The target is the phage tail tube protein from Aeromonas.

Target sequence: MAGKVKNVWTTQGAGVWVNMDSQGKKEAEIVTAVLDLTSMSPITGKRDVKKKGTVQGDEYSAPGKRTYDDPEFKFILNDKTTALYAAMRTAGDDVAKCEISVKVTYPWGETFVFDAIVLGVDTPEATEDHNIVEVSVKLSISGVVTRVVKPS

Starting minibinder sequence: SKRSENAKLEKEALKVIKSEGKLVKNMSDKNIKKMMEDANDMQELIYKLMLKYRNILDMSDKEALKILNKDKDFKEFVKVFLKEYGKDLN

Backbone model:
Amino acid sequence: MAGKVKNVWTTQGAGVWVNMDSQGKKEAEIVTAVLDLTSMSPITGKRDVKKKGTVQGDEYSAPGKRTYDDPEFKFILNDKTTALYAAMRTAGDDVAKCEISVKVTYPWGETFVFDAIVLGVDTPEATEDHNIVEVSVKLSISGVVTRVVKPS
Amino acid sequence: SKRSENAKLEKEALKVIKSEGKLVKNMSDKNIKKMMEDANDMQELIYKLMLKYRNILDMSDKEALKILNKDKDFKEFVKVFLKEYGKDLN
């Protein structure tokens, strides 16, 4: 081995947490872990830029509003996650229950807290192939995302 | 007052306990113990309370607190919750 492997971060140990009762929950109230999480899309915020050109060919830019892509996370359906799956299914099906609070954590200490709407819950097509069932949950972010970096 | 704020915090902590407890209300003790293997400290305390007192999910907050106020896992949960909730109040 030519040299020491430097410390690098991976997404191993990333987490998704929810409060299924409502939006507006504080971080301490968001305690339901998504167990057996297999993926979490990044929390990507972008700022639009408004541009104006002059008839002389100059271009001016001004900042616009901040937007977020719709996040998606996935987890394995099993005896540990079936209760959360049922709650997520209900949230996706019932407009009265679709508003949740979400926390995403990373092993380097970065934490995102936001309100969300459950847009939908998908599972694979049932087959005879004895496949592992992976649940996909798609969210729409409501309002702003609070980002905090905690000491590791 | 300190008593009034402690009572408020205990009520808020109980709301979180009930919210998580509802998800496991019909789960067997064996499966709750499996979930505890992956639980954080707050969830672990909630699951310990569900193994002991699931009926609190069907009680008023006042009745549930009468049962819980002497339980060491509830006291520990409130302590942890106060530490984290206090950060969120600012």
């Amino acid at each position: 081995m030519a040299g020491k492997v430097k410390n690098v971060w991976t997404t191993q140990g990333a987490g998704v947490w929810v409060n299924m009762d409502s939006q507006g929950k504080k971080e301490a109230e968001i305690v339901t872990a998504v167990l057996d999480l297999t993926s979490m899309s990044p929390i990507t915020g972008k700022r639009d830029v408004k541009k104006k050109g002059t008839v002389q060919g100059d271009e001016y830019s001004a900042p616009g509003k901040r937007t977020y892509d719709d996040p998606e996370f996935k987890f394995i359906l099993n005896d540990k996650t079936t209760a959360l799956y049922a709650a997520m299914r209900t949230a996706g099906d019932d407009v009265a229950k679709c508003e949740i609070s979400v926390k995403v954590t990373y092993p380097w200490g970065e934490t995102f807290v936001f309100d969300a709407i459950v847009l939908g819950v998908d599972t694979p097509e049932a087959t005879e192939d004895h496949n592992i069932v992976e649940v996909s949950v798609k969210l729409s972010i409501s309002g702003v995302v609070t980002r905090v970096v905690k000491p590791s | 007052s300190k008593r009034s704020e402690n009572a408020k915090l205990e009520k808020e902590a109980l709301k979180v306990i009930k919210s998580e407890g509802k998800l496991v209300k019909n789960m067997s003790d064996k499966n709750i113990k499996k979930m505890m293997e992956d639980a954080n400290d707050m969830q672990e305390l909630i699951y310990k309370l569900m193994l002991k007192y699931r009926n609190i999910l069907d009680m008023s907050d006042k009745e549930a607190l009468k049962i819980l106020n002497k339980d060491k896992d509830f006291k520990e949960f409130v302590k942890v919750f106060l530490k984290e909730y206090g950060k969120d109040l600012n």

All structures and effects on binding described here come from computational prediction, not from laboratory measurement.

The first trial is Y85→E. Should the binder carry this substitution, its affinity for the target is predicted to rise. In binder helix 6, the tyrosine lies against target K26 and E29, whereas glutamate forms a salt bridge with K26. Elsewhere, binder E12 no longer sits near the like-charged target E29, and binder D88 stops resting on K26. Better charge matching plausibly outweighs the lost packing. The variant becomes the working design.

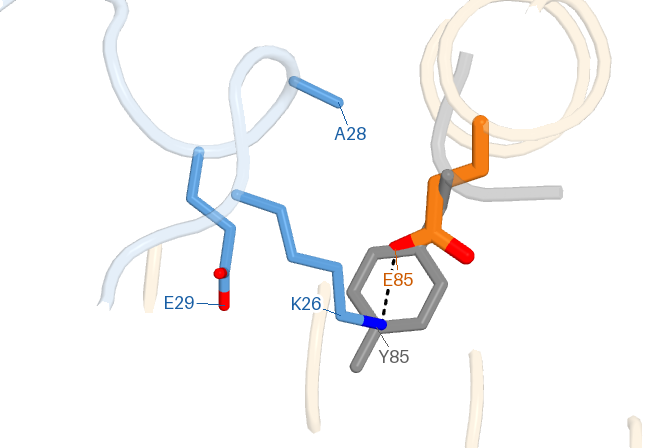
Y85→E beside target K26, A28 and E29, with the old side chain in gray, the new one in orange and target residues in blue. Throughout, dashed lines are the polar contacts of just the one model drawn; a bond that most other predictions lack is treated as absent in the text.

Should L23→F be made next, modelled recognition of the target will improve greatly. From helix 1, leucine reaches only target T32. Phenylalanine keeps that contact and extends to M20, A83, L84 and A87, a largely nonpolar patch. Burying a ring there probably more than repays what is lost elsewhere: the hydrogen bond from binder S19 to target D21, the salt bridge from binder K34 to target D79, and the packing of binder D38 against target L35. F23 joins E85 in the working design.

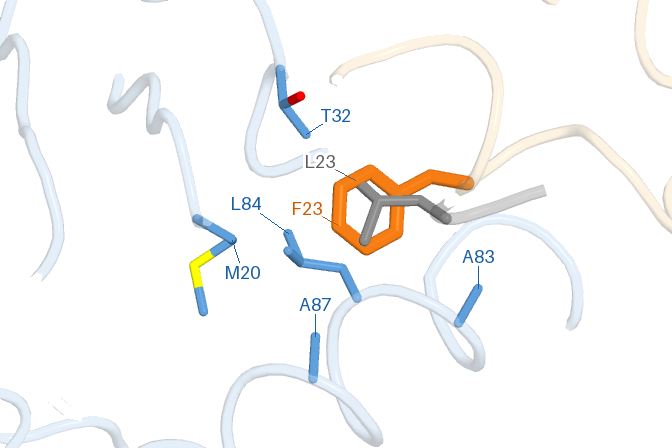
L23→F with target M20, T32, A83, L84 and A87.

Taken alone, the N40→T variant is predicted to bind about as tightly as the working design. The asparagine, in a binder loop, only grazes target W17, while threonine settles against it. Binder S19 also regains its hydrogen bond to target D21, and binder E20 meets target V31. These added contacts bring no evident advantage, and N40 stays.

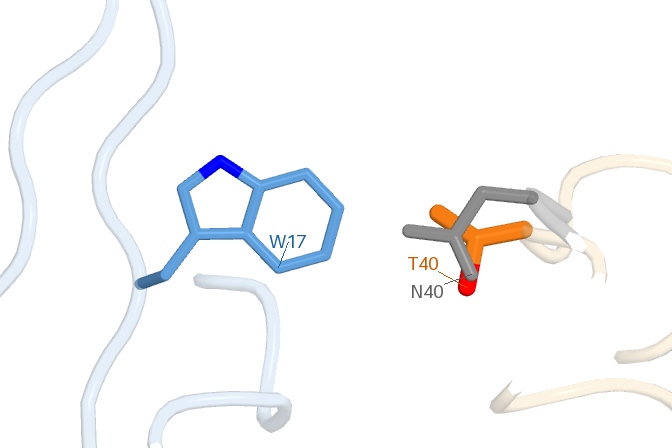
N40→T next to target W17.

Should the binder carry V16→A, its computed affinity will fall sharply. Valine in helix 1 fits against target E29 and V31, but the shorter alanine hardly reaches these or A28. Binder I46 now contacts V31, yet binder Q43 loses its hydrogen bond to the V31 backbone, and binder E84 comes near the like-charged target E27. The two methyl groups of valine appear to fill space that matters, and V16 is retained.

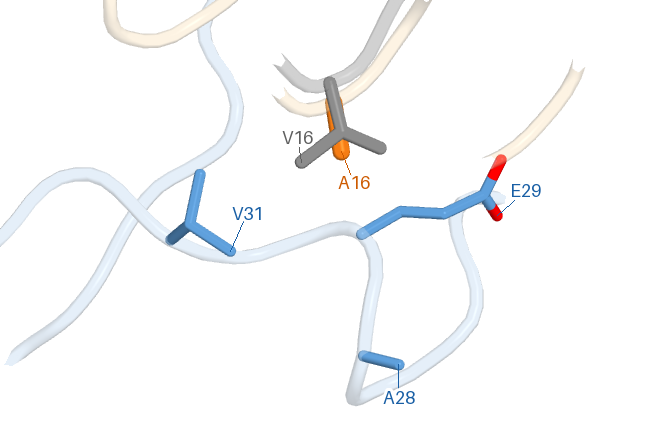
V16→A facing target A28, E29 and V31.

Should I46→M be made, recognition of the target is expected to deteriorate markedly. Isoleucine in helix 3 makes only glancing contact with target V31, and methionine packs against it more fully, so the contacts do not explain the loss. One possibility is that the flexible methionine supports the binder's own fold less well. The working design keeps I46.

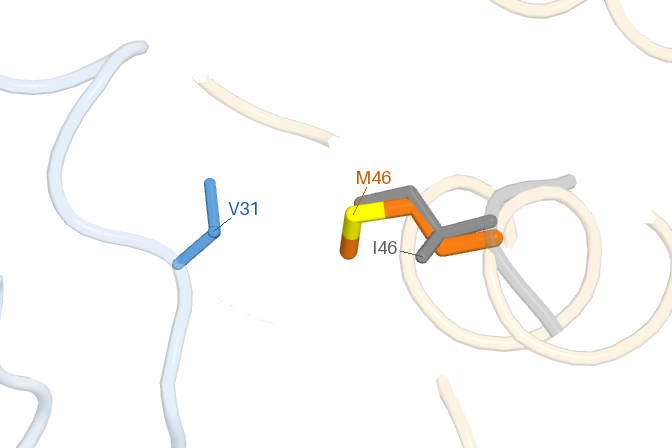
I46→M near target V31.

Taken alone, the D88→L variant may well bind as tightly as the working design, according to the prediction. The aspartate in helix 6 rests against target E27, placing two negative charges together. Leucine removes that pairing and touches both E27 and A28. Since little changes overall, the repulsion is probably mild, perhaps softened by water. D88 remains.

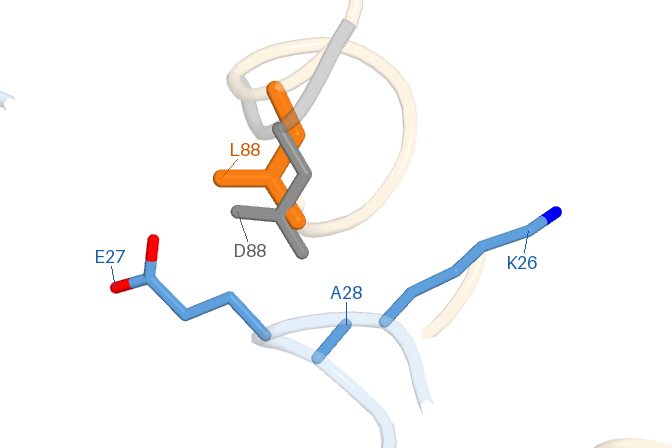
D88→L alongside target K26, E27 and A28.

Should the binder carry F23→A, its affinity is predicted to drop steeply. The phenylalanine spans target M20, T32, A83, L84 and A87, and with alanine in its place the binder can no longer be positioned on the target with confidence. There are thus no reliable new contacts to read, but a methyl group presumably leaves most of this patch uncovered. F23 is kept.

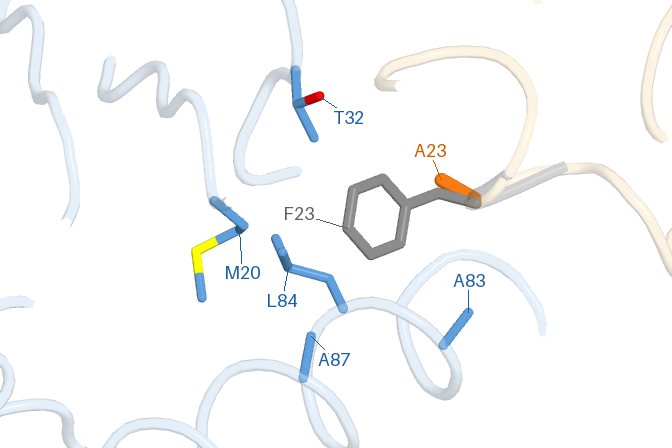
F23→A, with the variant laid onto the earlier design's pose, near target M20, T32, A83, L84 and A87.

Should E20→F be made, predicted recognition will deteriorate severely. This glutamate in helix 1 lies against target T32 and hydrogen-bonds to it. With phenylalanine, no dependable arrangement of the complex emerges. The rigid ring may be too bulky for the space beside T32, though that cannot be checked without a trustworthy structure. The substitution is dropped.

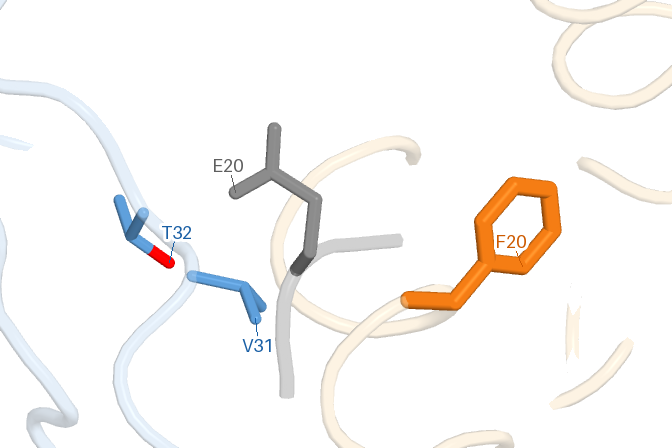
E20→F, with the variant overlaid on the earlier design's pose, beside target V31 and T32.

Taken alone, the M35→V variant is expected to bind far less tightly than the working design. Methionine in helix 2 only brushes target L35, whereas valine contacts both L35 and K80. Binder S19 gains a hydrogen bond to target D21 and binder E20 touches target V31, but binder K15 approaches the like-charged target K25. That repulsion may contribute, as may the poor fit of a β-branched residue in a helix; the contacts alone do not settle it. M35 stays.

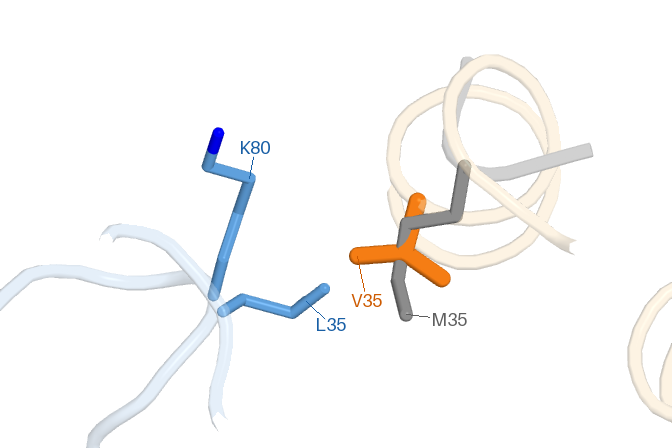
M35→V with target L35 and K80.

Should the binder carry E37→Y, its modelled affinity will fall. Neither side chain at this helix 2 position keeps a steady contact with the target. The only contact changes are gains, binder S19 with target D21 and binder E20 with target V31, which do not account for the decline. The effect may be indirect, through the binder's charge or helix stability. E37 is retained.

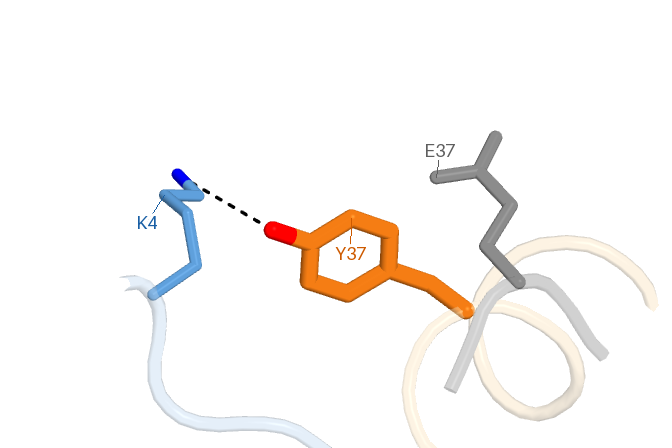
E37→Y shown with target K4.

Should D88→Y be made, recognition is predicted to continue essentially unaltered. Tyrosine keeps the aspartate's contact with target E27 without the like charge, and it reaches target K150, which it both packs against and hydrogen-bonds to. With acidic, aliphatic and aromatic residues all faring alike, position 88 seems to be a tolerant edge of the interface. The working design is unchanged.

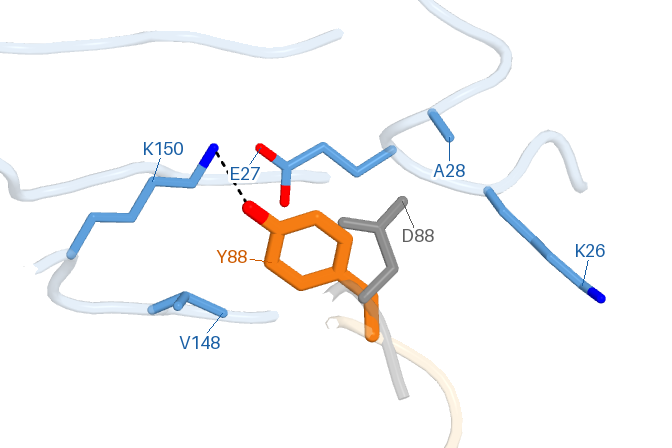
D88→Y among target K26, E27, A28, V148 and K150.

Taken alone, the N40→I variant is computed to bind much more weakly than the working design. Isoleucine lies against target W17, which asparagine scarcely meets. Contacts also appear between binder S19 and target D21, binder M35 and target K80, and binder E84 and target A28. None of this explains the loss, and threonine reached W17 without harm. Perhaps the binder loop accepts small polar residues more readily than a larger nonpolar one. N40 is kept.

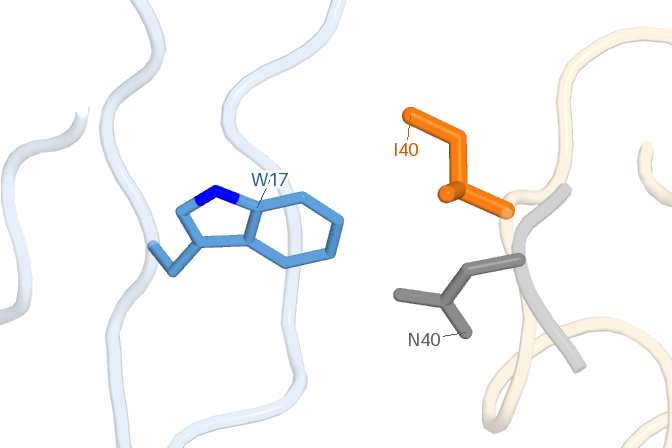
N40→I beside target W17.

Should the binder carry F23→W, its predicted affinity will fall a long way. Phenylalanine's fit against target M20, T32, A83, L84 and A87 gives way to a complex whose arrangement is uncertain. Tryptophan is aromatic too, but its double ring is probably more than this site can hold. F23 remains in the working design.

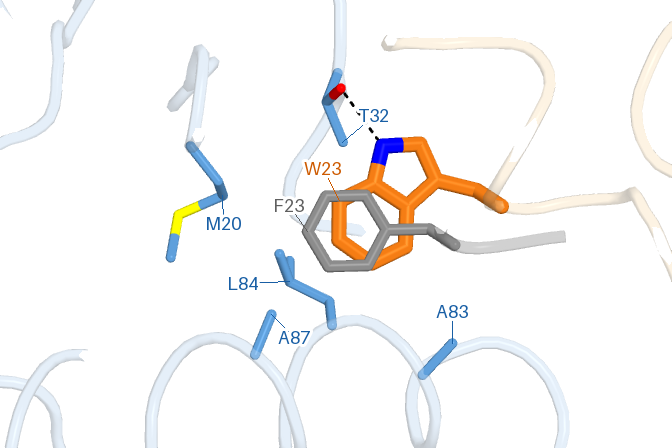
F23→W at target M20, T32, A83, L84 and A87.

Should E85→F be made, computed recognition will deteriorate. In the current working design, the glutamate only lightly touches target K26 and A28. Phenylalanine packs against both, but binder E12 is again close to the like-charged target E29, as it was with tyrosine at position 85. Both rings fare worse than glutamate, suggesting that local charge balance counts for more here than packing, even without a steady salt bridge. E85 stays.

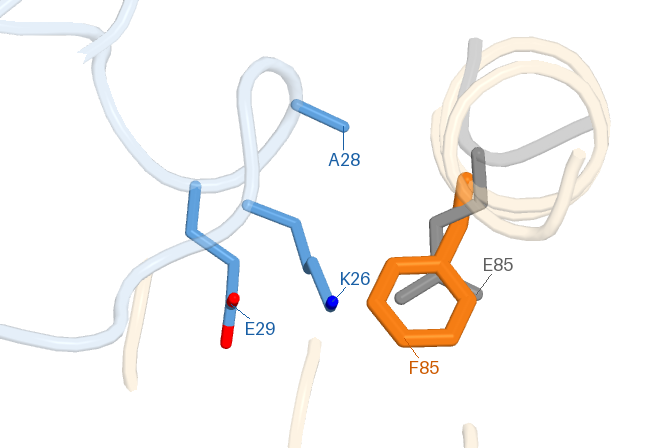
E85→F near target K26, A28 and E29.

Taken alone, the S19→N variant may well bind far less tightly than the working design, the prediction indicates. The serine in helix 1 sits at the limit of contact with target N19, D21 and T32. Asparagine hydrogen-bonds to the first two, while binder E20 gains contact with target V31 and binder N40 with target W17. These gains leave the result unexplained, although a larger side chain might disturb the seating of helix 1. Serine is retained.

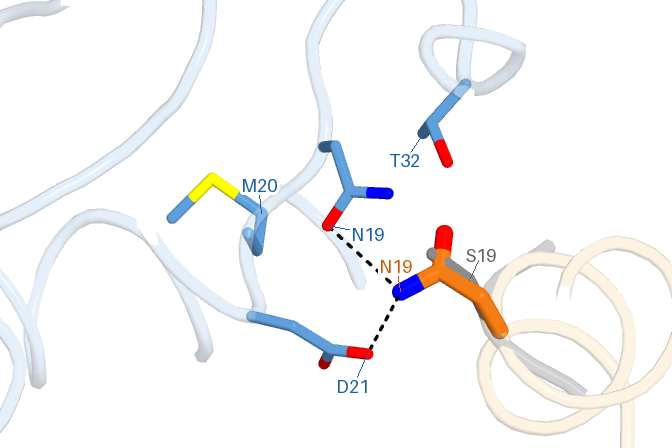
Binder S19→N with target N19, M20, D21 and T32.

Should the binder carry F23→N, its affinity is expected to fall heavily. The ring's contacts with target M20, T32, A83, L84 and A87 are replaced by no binding mode that can be trusted. A short polar amide is likely a poor partner for this greasy patch. Together with leucine, alanine and tryptophan, it suggests that the site selects for both size and nonpolar character. F23 is kept.

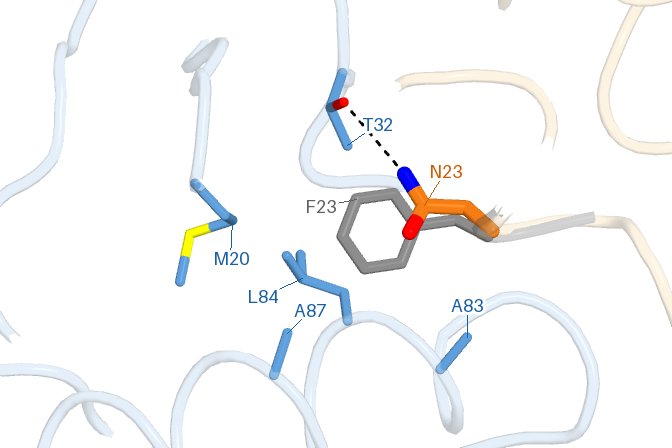
F23→N facing target M20, T32, A83, L84 and A87.

Should S19→D be made, modelled recognition will deteriorate greatly. Where serine makes only faint contacts, aspartate hydrogen-bonds to target N19 but brings its negative charge close to target D21. New salt bridges, from binder E12 to target K26 and binder K15 to D21, do not rescue it, nor does contact between binder E20 and target V31. Repulsion may play a part, but neutral asparagine also fares badly, so size is the likelier shared cause. S19 stays.

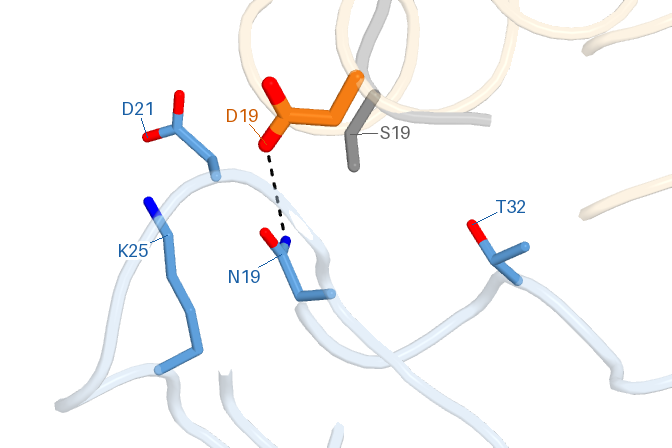
Binder S19→D with target N19, D21, K25 and T32.

Taken alone, the E20→L variant is predicted to bind more tightly than the working design. Leucine gives up the glutamate's hydrogen bond to target T32 but packs against both T32 and V31, and binder S19 gains a backbone hydrogen bond with T32. Given the poor outcome with phenylalanine, this spot seems to suit a medium-sized aliphatic side chain that can cover V31 without crowding. L20 enters the working design.

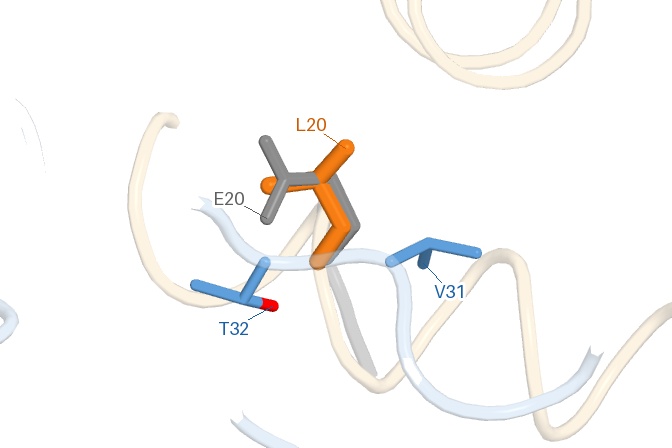
E20→L against target V31 and T32.

The best design overall combines Y85→E, L23→F and E20→L. It is predicted to bind far better than the starting design, with a confidently modelled interface.

Final sequence: SKRSENAKLEKEALKVIKSLGKFVKNMSDKNIKKMMEDANDMQELIYKLMLKYRNILDMSDKEALKILNKDKDFKEFVKVFLKEEGKDLN

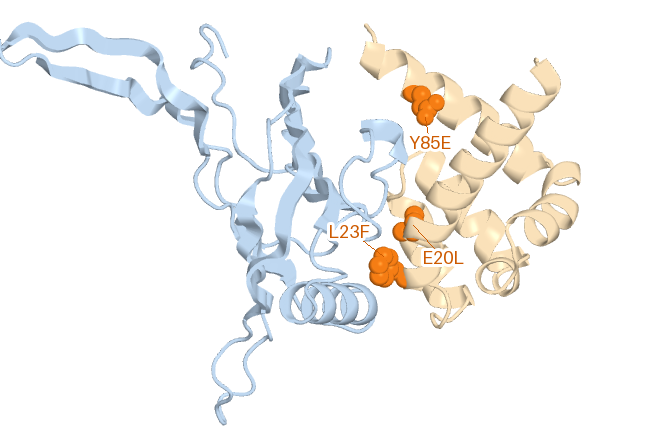
The whole final complex, with the target in pale blue, the binder in pale orange and the side chains that differ from the start as orange spheres.

The predictions favor a binder whose helix 1 presents closely sized nonpolar side chains to this target. Phenylalanine at position 23 covers target M20, T32, A83, L84 and A87, and every smaller, larger or polar alternative tried does much worse. Valine at 16 fits against target E29 and V31, and leucine at 20 covers target V31 and T32. Between them, position 19 favors the small serine.

Around this core, binder K22 forms a salt bridge with target D21, and binder Q43 lies against target W17 while hydrogen-bonding to the backbone of target V31. Binder F81 rests on target A28 and E29, binder M27 on target K80, and binder M35 on target L35. Of these supporting positions, only 35 is tested, and methionine is favored over valine. Position 85, near target K26, favors glutamate over an aromatic ring, while position 88 accepts varied chemistry with no predicted gain.

The predictions argue against shrinking V16, enlarging S19, placing a phenyl ring at 20 or replacing F23. They also disfavor tyrosine at 37, isoleucine at 40 and methionine at 46, although each adds contacts somewhere. On this target, modelled binding appears to depend more on the fit of a few side chains than on how many contacts the binder makes.